Designing a minibinder against a bacterial deaminase-reductase domain protein

The target is a bacterial protein containing a bifunctional deaminase-reductase C-terminal domain.

Target sequence: MRKVVLSMFVSLDGYIEGPGGEFIGPEWSADLDAWTDKMIERFDTLLYGRTAWQSMAEFWPAAEGNPEVGPAQQSVARFMNGSRKIVFSRSLQNARAWANSSLATAGIVETVAAERGKPGKDMVIFAGAKFAQTALRAGVVDEIWLLTIPMLFGGGTRLLDGGYQRQKLKLLEARAMDTGAVLTRYEKA

Starting 64-residue binder: MTEEERFKKMVEIFERNYSEALEFVGPLGVKDNPEEMERAARIFFSDKKNKEKIERLVDEEEEE

Co-folded model of the target and the binder:
């Protein structure tokens, strides 16, 4: 059965964006290249809210085939552009701006339930704090992957803003990266 | 404003408005690396429609 994975970079103090909405990612390394390659192999479907979908729809088509983009990032660009994308938005008229995208015709619970009945690889959410929080509250997330950046952001947008149902988790993996970032993967217990 | 100043402003506006897209440029960590942020911005600006959008935002801020 196809799983829904939430995969986020997060600061040690729980933020996914800094105070001005800035993205502050982990330090680059070969360990992160290898991690990204595994992520690309596992998923074939991206789940989005409107805001993250729109910004990525403008960036990733410009990246594929761009001479400024190295081989590793070309693999990411091909994955982002080539994967199915399901967009949850009440305000978008259509999803034609980015290849392989469709608007969800139902809420996330019903849509995910329908997708689980189809053949395919797993589904991933890796952008949009509000959308990620909505998916967590809806109970559709099967695994939580956090790459904890060894940094205090001191403010910004929290991944986990409170109000979640208490839920025991089972550890699947804990692994230190060569830069001091720590990957943790959990599933529902 | 000079061309250099304008370009720096364009990169700043790109960063403010597209941070979620940058979360998944993968391993780049672009906000902690000014050279990588500038590179991500140049990738974005290579699309004429994208570049014009950012230029309009620069012009709007300068009018205020």
């Amino acid at each position: 059965m196809r799983k829904v994975v939430l995969s986020m970079f997060v600061s040690l103090d729980g933020y996914i964006e800094g105070p001005g909405g800035e993205f502050i990612g982990p330090e680059w390394s070969a360990d992160l290249d290898a991690w990204t390659d595994k992520m690309i192999e596992r998923f074939d479907t991206l789940l989005y809210g409107r805001t993250a979908w729109q910004s990525m729809a403008e960036f990733w088509p410009a990246a594929e085939g761009n001479p400024e983009v190295g081989p590793a990032q070309q693999s990411v660009a091909r994955f982002m552009n080539g994967s199915r994308k399901i967009v949850f938005s009440r305000s978008l008229q259509n999803a034609r701006a980015w290849a392989n995208s469709s608007l969800a015709t139902a809420g996330i619970v019903e849509t995910v339930a329908a997708e689980r009945g189809k053949p395919g690889k797993d589904m991933v959410i890796f952008a949009g704090a509000k959308f990620a929080q909505t998916a967590l509250r809806a109970g559709v997330v099967d695994e939580i992957w956090l790459l904890t950046i060894p940094m205090l952001f001191g403010g910004g947008t929290r991944l986990l803003d409170g109000g979640y149902q208490r839920q025991k988790l089972k550890l699947l993996e804990a692994r230190a990266m060569d830069t001091g970032a720590v990957l943790t993967r959990y599933e529902k217990a | 404003m000079t061309e250099e100043e304008r370009f720096k402003k364009m990169v700043e506006i790109f960063e403010r408005n597209y941070s979620e897209a940058l979360e998944f440029v993968g391993p780049l960590g672009v906000k902690d690396n000014p050279e990588e942020m500038e590179r991500a911005a140049r990738i974005f600006f290579s699309d004429k429609k994208n570049k014009e959008k950012i230029e309009r935002l620069v012009d709007e801020e300068e009018e205020e």

The target's site includes a helical surface bearing E58, F59 and W60, an adjoining loop with N66, E68 and V69, and the aromatic residues F9, F23 and F126. The binder meets it mainly through its first two helices and the loop between them. All structures and outcomes here come from computation, and none has been measured. Each mutant is compared with its parent, the best design so far.

1. What does G26I/I43L do? Prediction: It is severely damaging. In the parent, loop residue G26 has no lasting target contact, while I43 in helix 2 rests against target F59, A63, N66, E68 and V69. The mutant cannot be placed reliably on the target. Lost loop flexibility or a poor fit for leucine could be responsible, but the two cannot be separated.

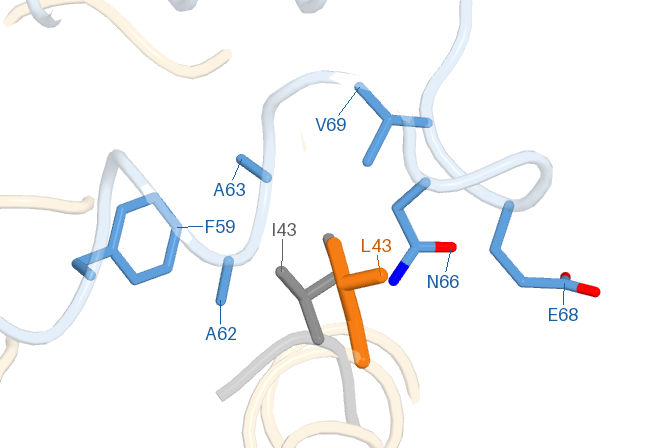
Binder mutation I43L, with the old side chain gray, the new one orange, and target F59, A62, A63, N66, E68 and V69 blue. The close-ups each come from a single predicted structure, whose polar contacts are dashed; the text follows the consensus of the predictions, so the two can differ.

2. How does V25F fare? Prediction: It scores far above the parent and replaces it. Valine in this loop position touches target F59 and W60. Phenylalanine keeps both and reaches V69 and Q73, while binder I43 gains target A62. The larger ring probably fills a mostly hydrophobic space that valine leaves partly empty.

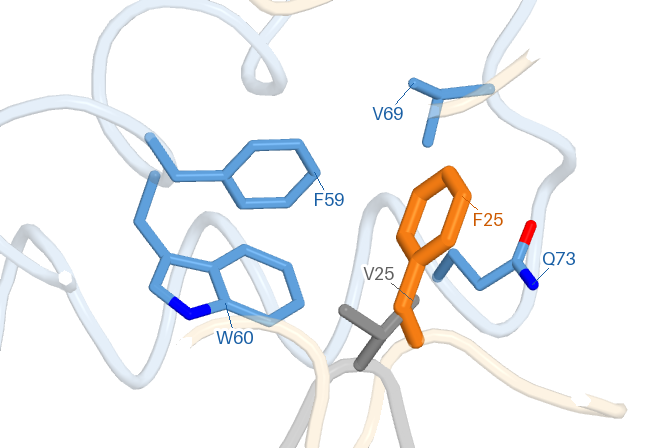
V25F beside target F59, W60, V69 and Q73.

3. What follows from E20N? Prediction: It is tolerated, and the parent stays. E20 in helix 1 contacts target A127 and hydrogen-bonds to the G128 backbone, but lies near the like-charged target E17. Asparagine bonds to target S55 instead. Relief from repulsion may offset the lost contacts.

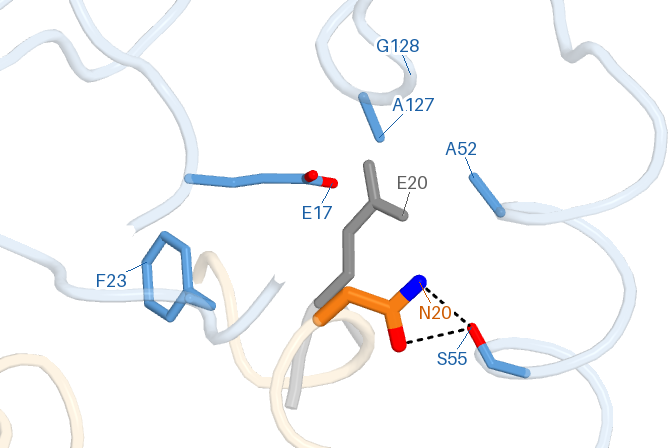
E20N with target E17, S55, A127 and G128.

4. What is the effect of E23P? Prediction: Modelled affinity decreases. Binder E23 extends from the loop to target F9, F23 and F126. Proline retains the first two but loses F126, although binder A21 gains target F59. Shorter reach or a stiffer backbone may explain the cost.

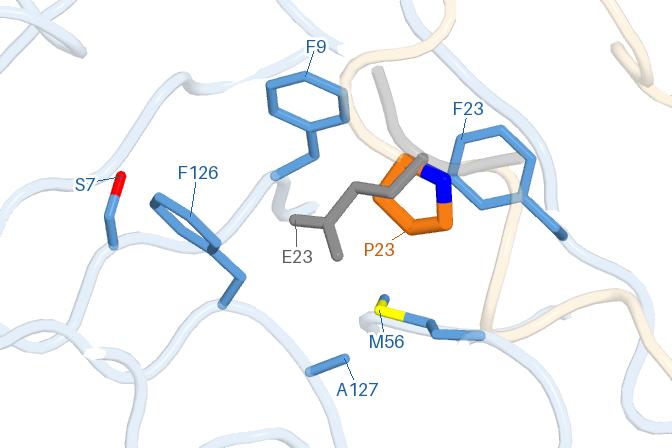
E23P among target F9, F23 and F126.

5. How does A40V compare? Prediction: It scores below the parent. A40 in helix 2 only grazes target F59, whereas valine presses against it. Binder A21 gains target F59 and binder F24 gains target W60, but A21 loses its contact with target S55 and its backbone hydrogen bond to W60. Binder R39 also stops packing against target E68. The added bulk seems to shift neighbouring interactions.

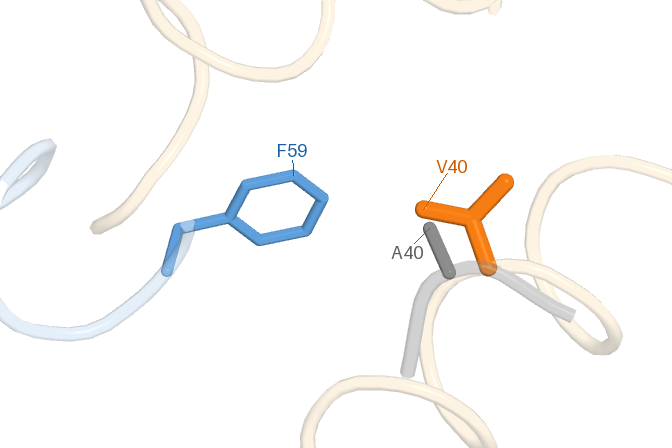
A40V next to target F59.

6. What happens with E23D? Prediction: It is expected to diminish binding. Aspartate keeps the charge but is one carbon shorter, and it retains target F23 while losing F9 and F126. Binder R39 and I43 also lose packing against target E68 and A62, respectively. Together with the proline result, this suggests that length matters at binder position 23.

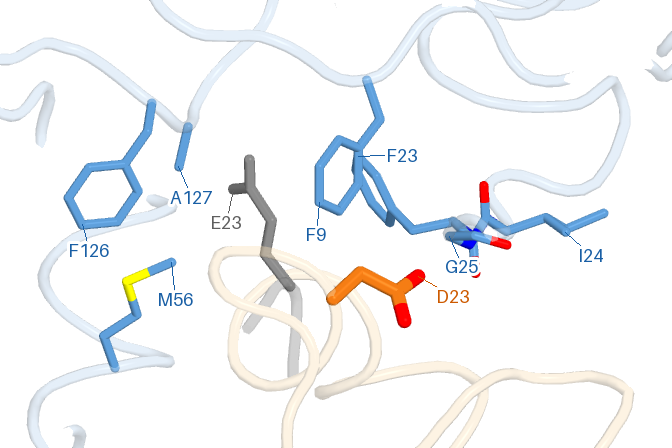
E23D with target F9, F23 and F126.

7. What does E23K/V30A bring? Prediction: The pair is advantageous and becomes the parent. Lysine preserves the contacts with target F9, F23 and F126 and adds a hydrogen bond to the F126 backbone. Its long hydrocarbon stem can lie against rings while its amine donates to a carbonyl. Loop position 30 goes from no stable contact to brushing target E22, and binder S19 and L28 both gain target F23. Lysine offers a plausible explanation, but neither mutation is tested alone.

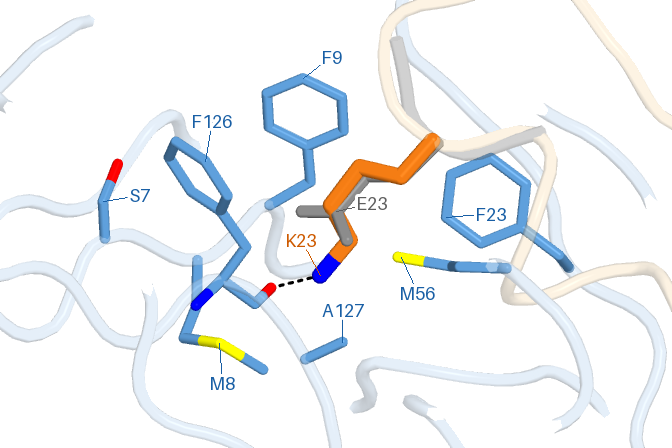
E23K near target S7, F9, F23 and F126.

8. Where does K23E/F25L stand? Prediction: It scores far below the parent. Glutamate loses both the packing and the hydrogen bond with target F126. Leucine still touches target F59, W60 and Q73, but the V69 contact and a backbone hydrogen bond to Q73 disappear. Among other shifts, binder R39 loses its bond to the target E68 backbone. Both mutations may contribute, in unknown shares.

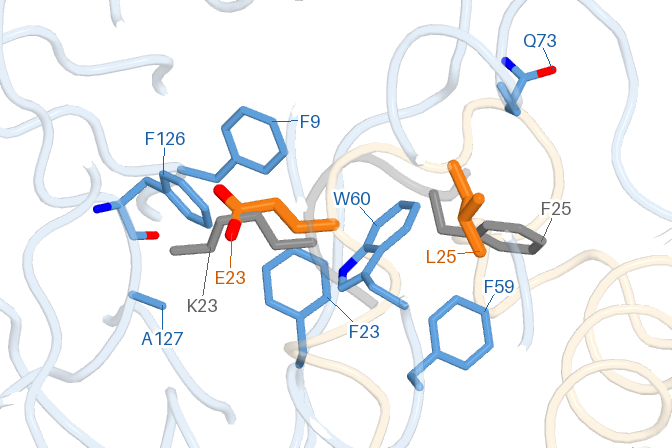
K23E/F25L with target F9, F23, F59, W60, Q73 and F126.

9. What comes of I43V? Prediction: Computed affinity increases, and the mutation is carried forward. Valine keeps isoleucine's contacts with target F59, A62, A63, N66 and V69, giving up only E68. In the binder's loop, F24 gains target V76 and L28 gains target G25. A smaller branched side chain may let the binder settle more snugly.

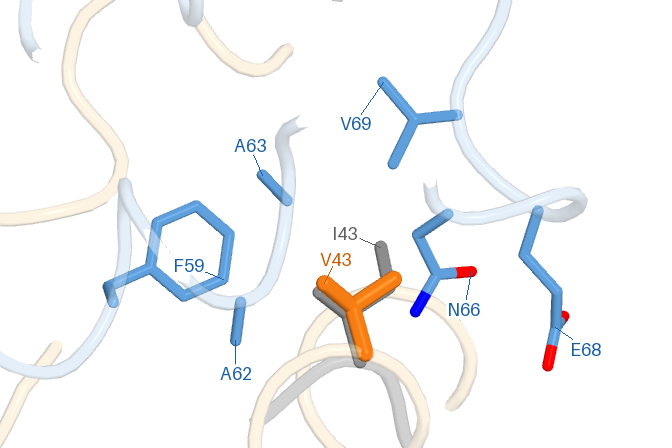
I43V against target F59, A62, A63, N66, E68 and V69.

10. How does E20D perform? Prediction: It scores level with the parent and is not kept. Aspartate retains target A127 and gains A52, but loses target F23 and the hydrogen bond to G128. The nearby negative charge of target E17 remains. As with asparagine, the exchanged contacts appear roughly equivalent.

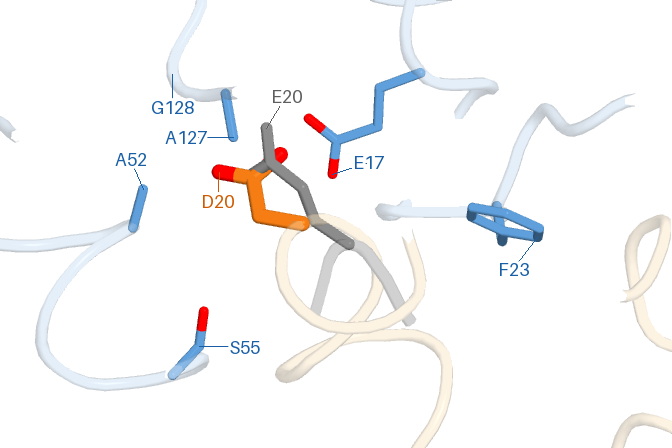
E20D near target E17, F23, A52, A127 and G128.

11. What does F44L change? Prediction: It is tolerated, leaving the parent in place. Both side chains reach from helix 2 to target E58 and F59. Around target F23, binder E15 gains contacts while binder S19 and E20 each lose one. Leucine apparently supplies enough hydrophobic surface here without a ring.

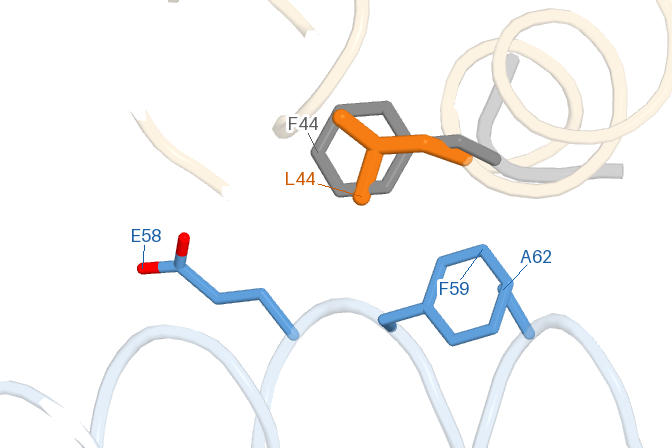
F44L beside target E58, F59 and A62.

12. What about A30P? Prediction: Expected binding is essentially unchanged, so alanine stays. Alanine has no persistent target contact in this parent. Proline touches target M151, while binder L28 loses target G25, perhaps an even trade for this stretch of loop.

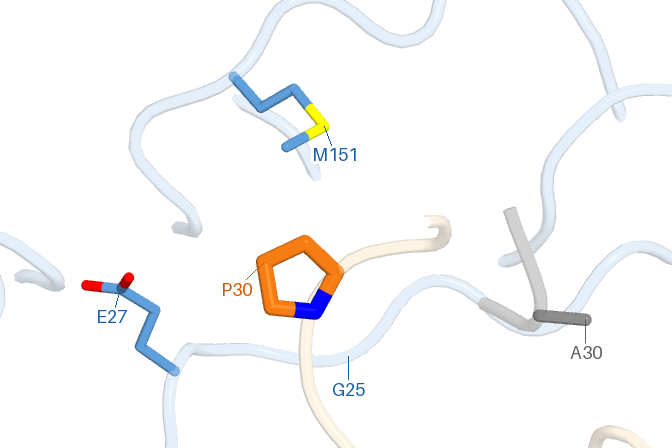
A30P near target G25, E27 and M151, with the old binder overlaid on the new pose.

13. How does L22W turn out? Prediction: Modelled affinity decreases sharply. Leucine and tryptophan both touch target F59 from the end of helix 1, so that contact does not explain the result. Although binder K31 gains target E22, binder S19 and K23 lose their hydrogen bonds to the backbones of target F23 and F126, and binder E20 loses target A127. The bulky ring may push this segment out of position.

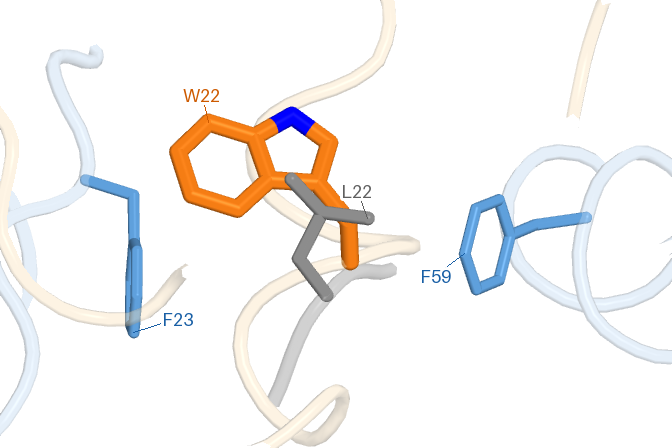
L22W with target F23 and F59.

14. What results from N17E/L28G? Prediction: The pair is tolerated but not adopted. Position 17 in helix 1 only skims target S55 with either side chain. Loop residue L28 lies against target I24 and G25, whereas glycine makes faint contact with target F23 and G25. New hydrogen bonds from binder E15 and S19 to that target loop may compensate, though S19 also loses one.

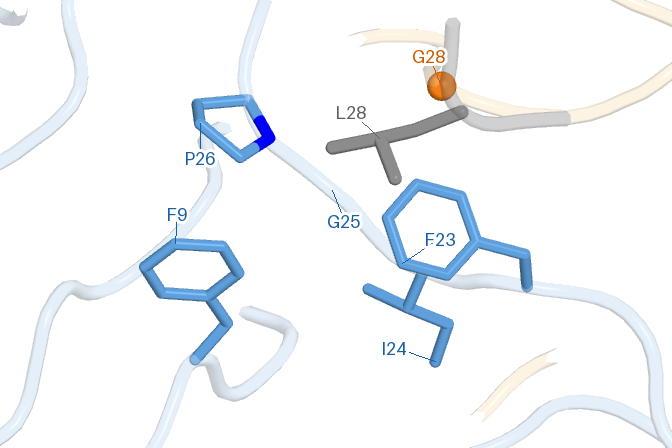
L28G beside target F23, I24, G25 and P26.

15. What is the outcome of F25Q? Prediction: It is expected to diminish binding greatly. Phenylalanine contacts target F59, W60, V69 and Q73, while glutamine scarcely reaches W60 and Q73. Neighbouring binder F24 also loses target V76 and M80. A polar amide appears a poor substitute for the ring in these hydrophobic surroundings.

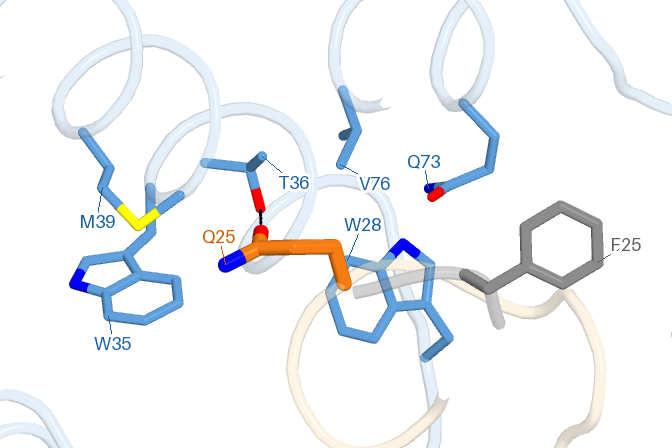
F25Q near target W28, W35, M39, Q73 and V76, with the old binder overlaid on the new pose.

The best design overall carries E23K/V25F/V30A/I43V. It scores far above the starting binder, and its interface is predicted with confidence.

Final sequence: MTEEERFKKMVEIFERNYSEALKFFGPLGAKDNPEEMERAARVFFSDKKNKEKIERLVDEEEEE

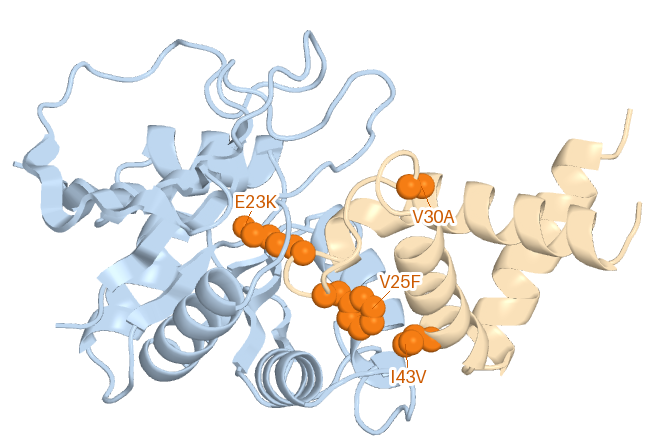
The whole final complex, with the target pale blue, the binder pale orange and the side chains that differ from the start as orange spheres.

The predictions favor a binder whose loop carries much of the interface. Position 25 does best with phenylalanine, spanning target F59, W60, V69 and Q73. Position 23 suits a long side chain that reaches target F126, and lysine, introduced together with A30, bonds to the target's S7 and F126 backbones in the final model. Between them, binder F24 contacts a broad hydrophobic patch, though it is never varied. In helix 2, compact valine is preferred to isoleucine at position 43. Salt bridges from binder R42 to target E68 and from binder K53 to target E58 are present but untested.

Binder positions 17, 20, 28, 30 and 44 accept the substitutions tried. The predictions argue against a small or polar residue at 25, aspartate or proline at 23, added bulk at 22 or 40 beside target F59, and the G26I/I43L combination.